Q: The target is a DUF465 domain-containing protein from Aurantimonadaceae.

Target sequence: MMRTQKIIPSLHPRLRTLAEYKARIEARIAAEMKRPLPDSIYLRSLKRLRLQAKDEAIAITKRLSSDGPSRPSAA

Starting antibody Fv, numbered sequentially along each chain (H: heavy, L: light): VH: QVQLQESGPGLVKPSETLSVTCTVSGGSLIKFLISWGWIRQPPGKGLEWIGSILPGVNTNYNPSLKSRVTISVDTSKNQFSLKLSSVTAADTAVYYCARGRIGDGGSDNWWNNIYFDHWGQGTLVTVSS VL: DIQMTQSPSTLSASVGDSVTITCRASQSISSDLAWYQQKPGKAPKLLIYKASSLQSGVPSRFSGSGSGTEFTLTISSLQPDDFATYYCQQYYSLPLTFGQGTKLEIK

In silico complex, binder last:
Amino acid sequence: MMRTQKIIPSLHPRLRTLAEYKARIEARIAAEMKRPLPDSIYLRSLKRLRLQAKDEAIAITKRLSSDGPSRPSAA
Amino acid sequence: QVQLQESGPGLVKPSETLSVTCTVSGGSLIKFLISWGWIRQPPGKGLEWIGSILPGVNTNYNPSLKSRVTISVDTSKNQFSLKLSSVTAADTAVYYCARGRIGDGGSDNWWNNIYFDHWGQGTLVTVSS
Amino acid sequence: DIQMTQSPSTLSASVGDSVTITCRASQSISSDLAWYQQKPGKAPKLLIYKASSLQSGVPSRFSGSGSGTEFTLTISSLQPDDFATYYCQQYYSLPLTFGQGTKLEIK
């Protein structure tokens, strides 16, 4: 299917990767919490990865907003 | 500063399971957007990717080995391991573990787009009677 | 599967020469190509990623170029330390695949 989304900020390859990474980490956290004896050290590591993904996505979004559309080079 | 070291028995009998463990030091096995891979090299031959794992997210195997290969992690020991079942003489090789970096392009599953920036020294595993 | 073919299989050169090794992909891989150096008895070492980006700590006499299906690794002003086997690797799609190698020999 062809779909024309608002591509530039929300489909940046790094942002897409981070969103999918975060979703998989969240699913893993949920699965681990359902186990009879969840591994708390593993859970903490996964939650840290989720936070890092969020923080990186925010940082990229800020750069995309400040870089905006292409500007003429000074050279 | 990350260092990888393979360990395991150097000799495995045909039809048995080959097992190699990679110990990671100087960095955490569970690290943001870092994958870990297994690559092998038969003596005098080229490199073959066996599989890779992005901890908590995804594991991929070479289709040529898929039914025989398992990659697992042990976060408490900062290790990841390879098991290859039903081995034959064709599985004789130097086995390398490596740290994988995710590229920005390629297929729709961008985290599969991995090149390897740090390698262990390798360990020879010989399959012989 | 994407096949990676290197040429030449063996290359002889003298210290101070410039040499070029080529890697050809069976279909476009955009710029998702890495180059590795491997010395006898040692693990591969990453030289180049994304076709042309030099890995930290790699001498600037190494350079990479290309996109799509044709890629080159160029070593300018060969040093004694550069005798090794060189591999390309595509990371555009699974399975990850390597070229068969190019052995660079002195003289």

All structures and binding outcomes here are predicted from modeled complexes, not measured.

How does H:glycine 56 to arginine, in CDR-H2, fare?

A: It is far inferior to the starting design by the score. H:Gly56 lies lightly against target Arg24, Ile25, Arg28, Tyr42 and Leu46. With arginine, the antibody adopts a different pose, and the new side chain only grazes target Arg48 and Gln52. A positive charge may be unwelcome beside two target arginines.

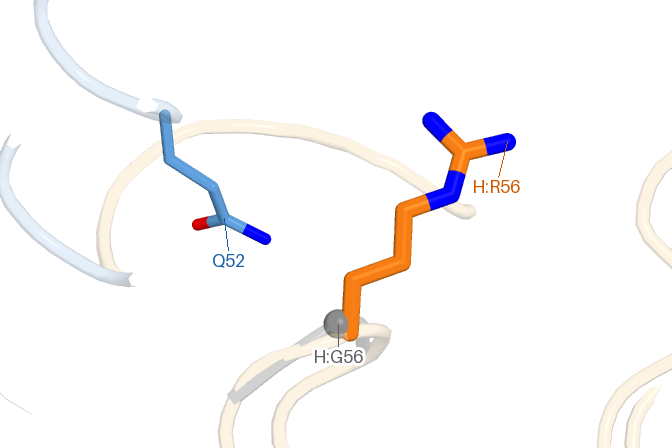
H:glycine 56 to arginine near target Gln52, with the old binder laid onto the new pose (old side chain gray, new orange, target residues blue). In every panel, a dashed line is a polar contact in that particular model; the description keeps to bonds found in a majority of the models.

Q: What about H:lysine 31 to arginine and H:phenylalanine 32 to methionine, in CDR-H1, with H:leucine 54 to glutamate in CDR-H2?

A: By the score, this variant is inferior to the start. Position 31 stays peripheral. H:Met32 keeps the phenylalanine's packing on target Leu18, Tyr21, Gln52 and Ala53, but loses Glu56. H:Glu54 trades packing on target Tyr21 for a salt bridge to Arg24. The pose shifts, and although H:Leu33 gains target Thr17, H:Val57 loses its packing on Arg24 and Ile25 and its backbone hydrogen bond to Arg24. The salt bridge apparently cannot cover those losses.

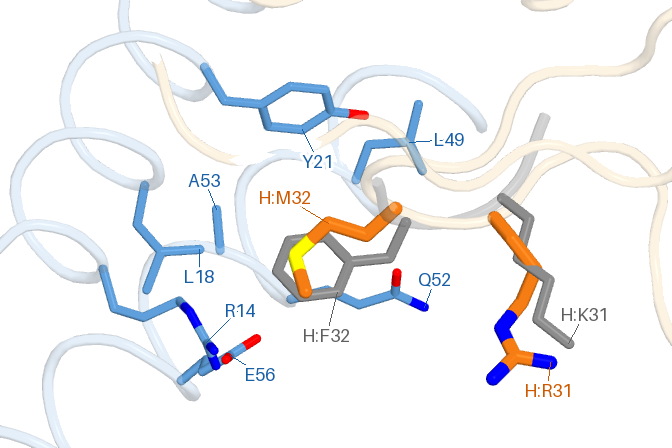
H:phenylalanine 32 to methionine and H:lysine 31 to arginine, with target Leu18, Tyr21, Leu49, Gln52, Ala53 and Glu56.

Q: And H:phenylalanine 32 to isoleucine alone?

A: The score rates it inferior to the start. Isoleucine adds a backbone hydrogen bond with target Gln52 but no longer packs on Leu18 or Glu56. H:Ile30 also loses target Tyr42, and H:Val57 loses Ile25 and its hydrogen bond to Arg24. A short, branched side chain seems to span this site less well than a ring.

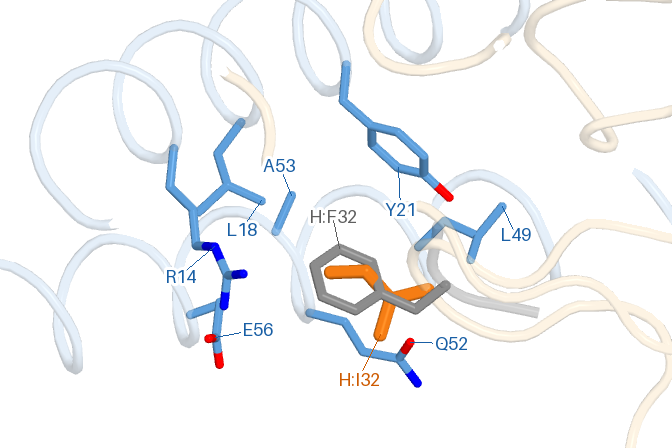
H:phenylalanine 32 to isoleucine among target Leu18, Tyr21, Gln52, Ala53 and Glu56.

Q: What comes of H:leucine 54 to glutamate with H:glycine 56 to serine?

A: The pair is inferior to the start by the score. H:Glu54 gives up the leucine's packing on target Tyr21, this time without a salt bridge. H:Ser56, like glycine, makes only glancing contacts. H:Val57 again loses target Ile25 and its bond to Arg24, so the loop appears to give up contact for little return.

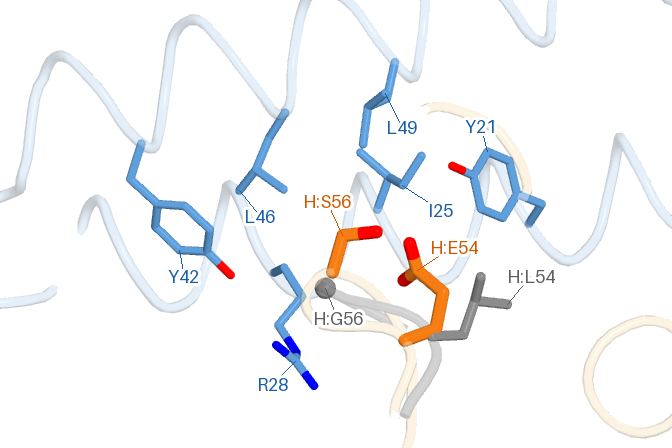
H:glycine 56 to serine and H:leucine 54 to glutamate, with target Tyr21, Ile25, Arg28, Tyr42, Leu46 and Leu49.

Q: How about H:proline 55 to glycine, with H:aspartate 104 to serine in CDR-H3?

A: This variant is far inferior by the score, and the start remains the running best. No reliable pose emerges. H:Pro55 only brushes target Ile25, and H:Asp104 only brushes Pro13 and Arg14, so direct contacts do not explain the drop. Glycine may loosen a loop that proline stiffens, or the negative charge near Arg14 may matter.

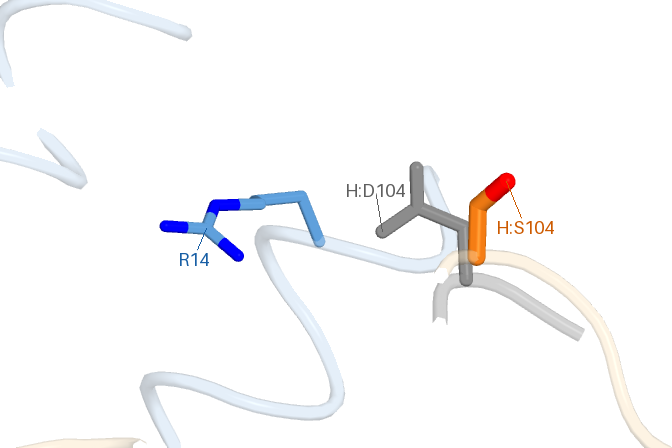
H:aspartate 104 to serine near target Arg14, with the variant laid onto the earlier pose.

Q: What happens with H:phenylalanine 32 to isoleucine, H:leucine 54 to valine and H:aspartate 104 to glutamate?

A: Against the start, the score finds them inferior. H:Ile32 again bonds to target Gln52 while losing Leu18 and Glu56. The shorter H:Val54 hardly reaches target Tyr21, H:Glu104 stays at the fringe, and H:Val57 loses target Ile25. Thinner hydrophobic packing is the likely cost.

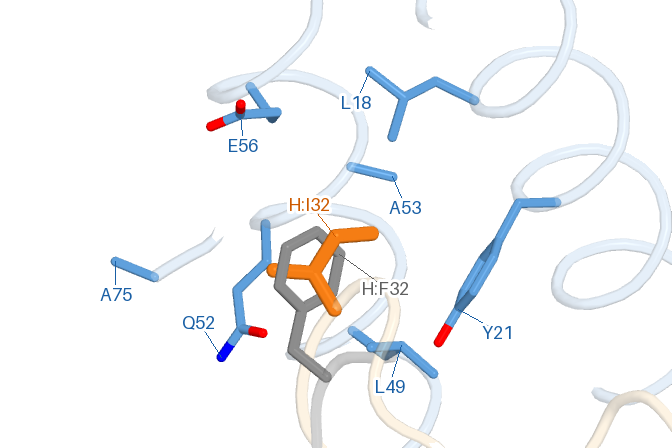
H:phenylalanine 32 to isoleucine, with target Leu18, Tyr21, Leu49, Gln52, Ala53 and Glu56.

Q: And H:glycine 56 to tyrosine, with H:glycine 105 to aspartate and H:tryptophan 111 to phenylalanine in CDR-H3?

A: This variant is superior by the score and becomes the running best, carrying all three forward. Where glycine made little contact, H:Tyr56 packs on target Tyr42, Leu46 and Leu49 and forms a backbone hydrogen bond with Arg28, though H:Ile30 loses Tyr42 and Ser45. H:Phe111 keeps the tryptophan's packing on target Glu20 and Arg24 and adds Tyr21. Position 105 has no stable contact before or after. Added aromatic packing may help, but no single substitution can take the credit.

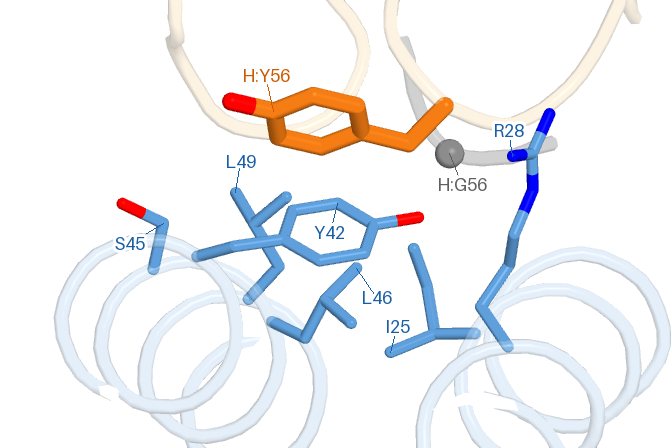
H:glycine 56 to tyrosine, with target Ile25, Arg28, Tyr42, Ser45, Leu46 and Leu49.

Q: What does H:phenylalanine 32 to tyrosine do, together with H:tyrosine 56 to glycine?

A: The score places the pair superior to the running best, and both are kept. H:Tyr32 loses target Leu18 but still packs on Tyr21, Gln52 and Ala53, and it now hydrogen-bonds to Glu56, a natural partner for a hydroxyl. Position 56 returns to light contact, so its ring is dispensable here. Meanwhile H:Ile30 regains target Ser45, H:Leu33 gains a backbone hydrogen bond with Tyr21, and framework H:Thr75 packs on Tyr42.

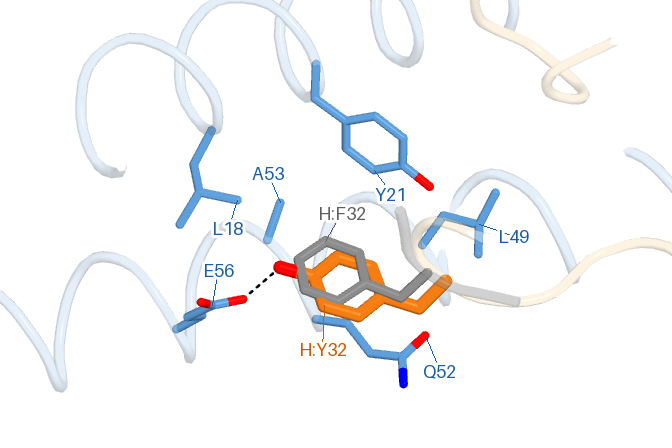
H:phenylalanine 32 to tyrosine among target Leu18, Tyr21, Leu49, Gln52, Ala53 and Glu56.

Q: What about H:leucine 33 to tyrosine, H:valine 57 to leucine and H:serine 107 to proline?

A: Together they are far inferior to the running best by the score, and the pose becomes uncertain. H:Leu33 holds target Tyr21, and H:Val57 holds Tyr21, Arg24 and Ile25, so two contact residues grow at once. H:Ser107 has no lasting contact, but proline could distort CDR-H3. The cause cannot be singled out.

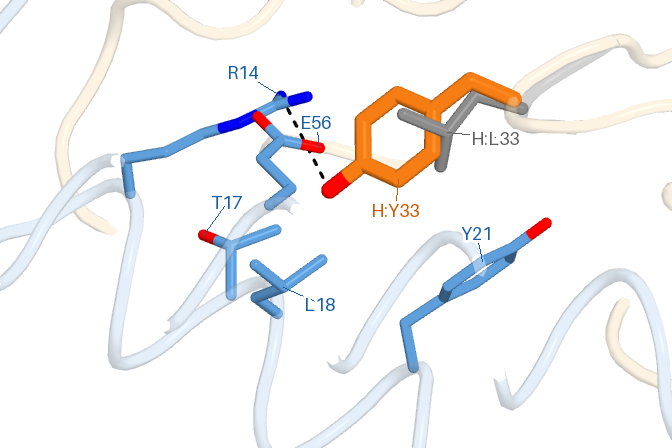
H:leucine 33 to tyrosine, with target Arg14, Thr17, Leu18, Tyr21 and Glu56.

Q: How do H:tyrosine 32 to glutamine, H:aspartate 108 to tryptophan and H:tryptophan 110 to methionine fare?

A: By the score they are far inferior to the running best. The complex has no dependable pose. The variant removes the H:Tyr32 ring that bonds to target Glu56, the H:Asp108 charge that pairs with Arg16, and the H:Trp110 ring that covers Thr17 and Tyr21. That is plausibly too many anchors to lose together.

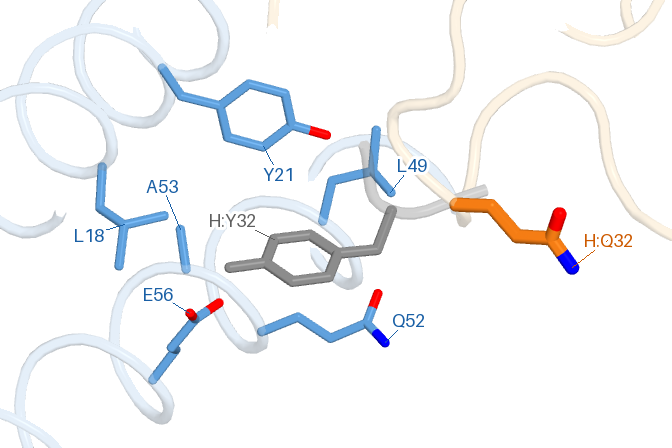
H:tyrosine 32 to glutamine, laid onto the earlier pose, with target Leu18, Tyr21, Gln52, Ala53 and Glu56.

Q: And H:tyrosine 32 to methionine, H:leucine 54 to tyrosine and H:glycine 106 to methionine?

A: The result is far inferior to the running best by the score, with no trustworthy placement on the target. Methionine lacks the ring and hydroxyl of H:Tyr32. Bulk is also added at H:Leu54, against target Tyr21, and at H:Gly106, beside target Pro13. Since an earlier H:Met32 variant holds a pose, crowding at those two sites may contribute.

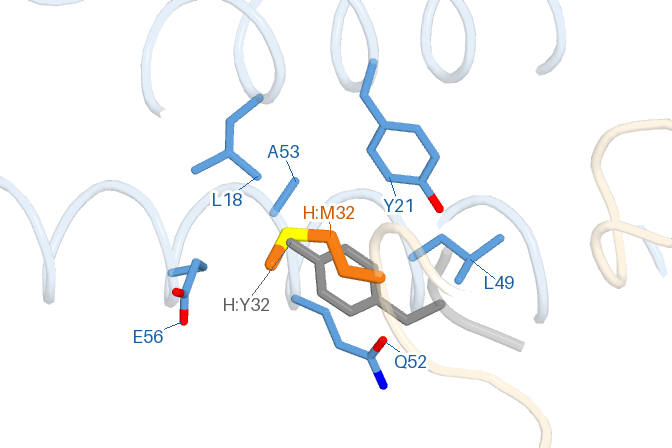
H:tyrosine 32 to methionine, with target Leu18, Tyr21, Gln52, Ala53 and Glu56.

Q: What follows from H:leucine 33 to phenylalanine?

A: Superior by the score, this variant becomes the running best. Leucine packs only on target Tyr21, whereas phenylalanine also covers Arg14, Thr17 and Leu18 and keeps the backbone hydrogen bond. The broad ring appears to fill space along this target helix. H:Ile30 and H:Gly56 gain contacts with target Tyr42, and H:Asp105 packs on Arg14, while H:Leu54 loses Tyr21 and H:Phe111 loses Glu20.

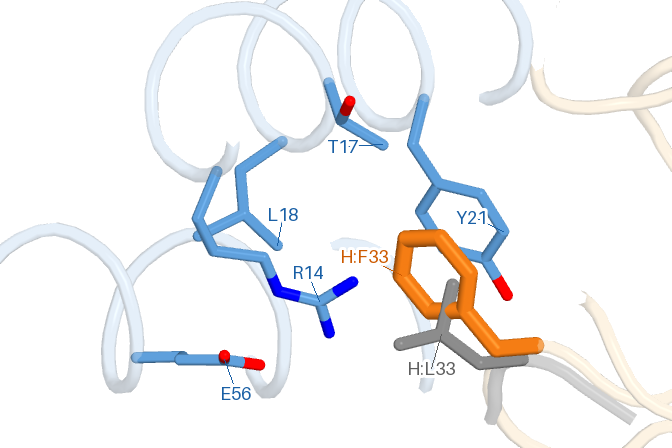
H:leucine 33 to phenylalanine, with target Arg14, Thr17, Leu18, Tyr21 and Glu56.

Q: How about H:valine 57 to leucine with H:aspartate 105 to glutamate?

A: The score puts this pair inferior to the running best. H:Leu57 adds packing on target Ile25 but loses the backbone hydrogen bond to Arg24. By now H:Asp105 packs on target Pro13 and Arg14, forms a salt bridge with Arg14 and hydrogen-bonds to Thr17; glutamate retains only the Arg14 packing. Each side chain is one carbon larger, which probably upsets the polar geometry.

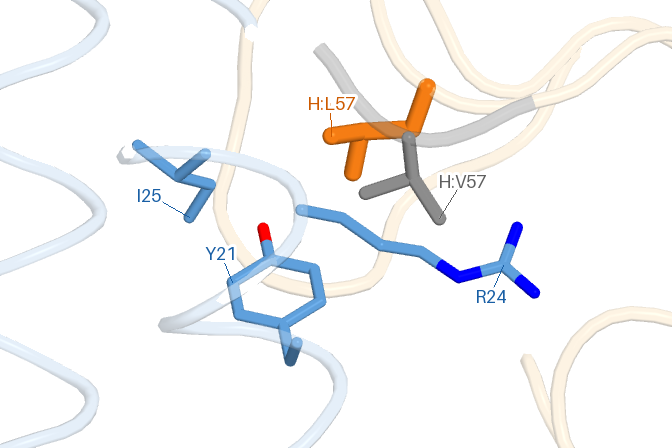
H:valine 57 to leucine against target Tyr21, Arg24 and Ile25.

Q: What of H:tyrosine 32 to phenylalanine and H:phenylalanine 33 to glycine?

A: This variant is far inferior to the running best by the score. H:Phe32 trades the hydrogen bond to target Glu56 for its original packing, while H:Gly33 retains none of the ring's contacts. H:Gly56, H:Asp105 and H:Gly106 lose contacts with target Tyr42, Arg14 and Arg16, respectively, though H:Leu54 gains Tyr21 and H:Ser107 gains Thr17. The emptied site at 33 is the likelier cause.

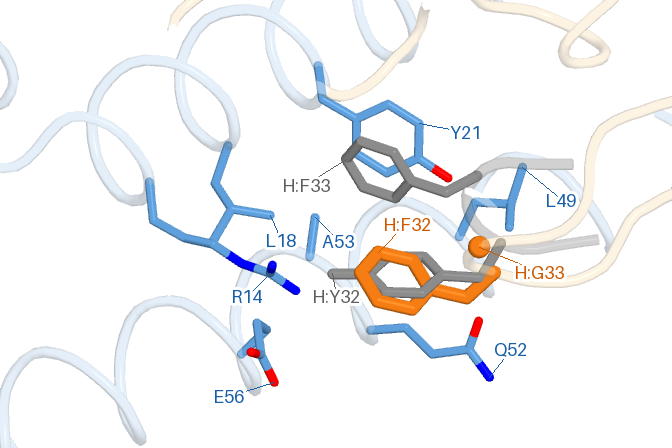
H:tyrosine 32 to phenylalanine and H:phenylalanine 33 to glycine, with target Arg14, Leu18, Tyr21, Gln52 and Glu56.

Q: And H:isoleucine 30 to asparagine, in CDR-H1?

A: By the score, this single substitution is far inferior to the running best. The pose can no longer be predicted with confidence. Isoleucine packs on target Tyr42, Ser45 and Leu49, a largely nonpolar patch that a polar amide probably suits poorly.

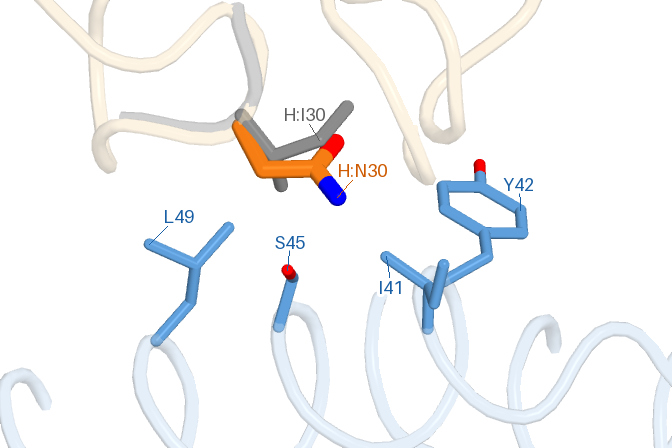
H:isoleucine 30 to asparagine, laid onto the earlier pose, with target Ile41, Tyr42, Ser45 and Leu49.

Q: What about H:tyrosine 32 to serine, H:phenylalanine 33 to tryptophan and H:tryptophan 110 to lysine?

A: The score rates them far inferior to the running best. H:Trp33 preserves the phenylalanine's packing and hydrogen-bonds to target Glu56 instead of Tyr21. H:Ser32 makes only a hydrogen bond to target Gln52, and H:Lys110 loses the tryptophan's hold on Thr17, Glu20 and Tyr21. The pose shifts: H:Phe111 gains target Glu20 and Tyr21, but H:Val57, H:Asp105 and H:Gly106 all lose contacts. Removing two rings likely outweighs enlarging one.

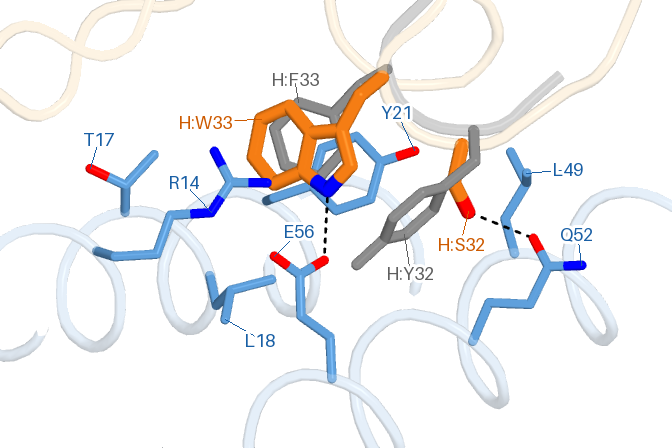
H:phenylalanine 33 to tryptophan and H:tyrosine 32 to serine, with target Arg14, Thr17, Leu18, Tyr21, Gln52 and Glu56.

Q: Which design is best overall?

A: It carries H:Tyr32, H:Phe33, H:Asp105 and H:Phe111. It is far superior to the start by the score, and its interface is confidently predicted.

Its sequences: VH: QVQLQESGPGLVKPSETLSVTCTVSGGSLIKYFISWGWIRQPPGKGLEWIGSILPGVNTNYNPSLKSRVTISVDTSKNQFSLKLSSVTAADTAVYYCARGRIGDDGSDNWFNNIYFDHWGQGTLVTVSS VL: DIQMTQSPSTLSASVGDSVTITCRASQSISSDLAWYQQKPGKAPKLLIYKASSLQSGVPSRFSGSGSGTEFTLTISSLQPDDFATYYCQQYYSLPLTFGQGTKLEIK

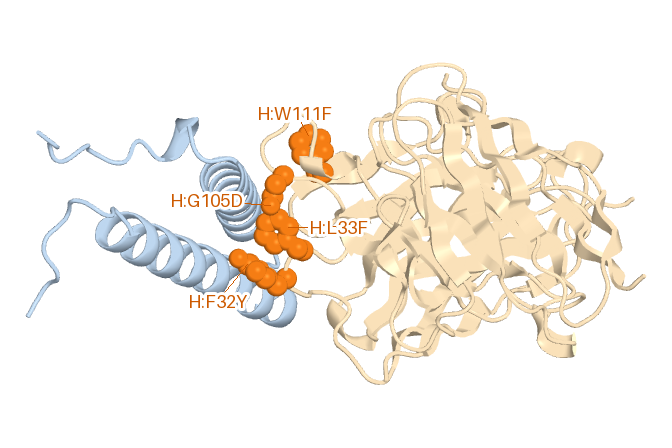
The whole final complex, with the target pale blue, the binder pale orange and side chains that differ from the start as orange spheres.

Q: What does this target want from a binder?

A: The predictions favor aromatic packing around target Tyr21, here supplied by the heavy chain. H:Phe33 covers target Arg14, Thr17, Leu18 and Tyr21, and H:Tyr32 reaches across to Gln52, Ala53 and Glu56. H:Trp110 lies on target Thr17, Glu20 and Tyr21, with H:Phe111 on Arg24. Hydrophobic H:Ile30 suits the Tyr42 and Leu49 patch, and compact H:Val57 accompanies a backbone hydrogen bond to Arg24. Short acidic side chains, H:Asp105 and H:Asp108, pair with target Arg14 and Arg16, while H:Gly106 between them makes backbone hydrogen bonds.

The clearest things to avoid are asparagine at H:30, arginine at H:56 and isoleucine at H:32, each unfavorable alone. From combined substitutions, the predictions also argue, less certainly, against removing the rings at H:33 and H:110, replacing H:Leu54 or H:Pro55, and lengthening H:Val57 or H:Asp105.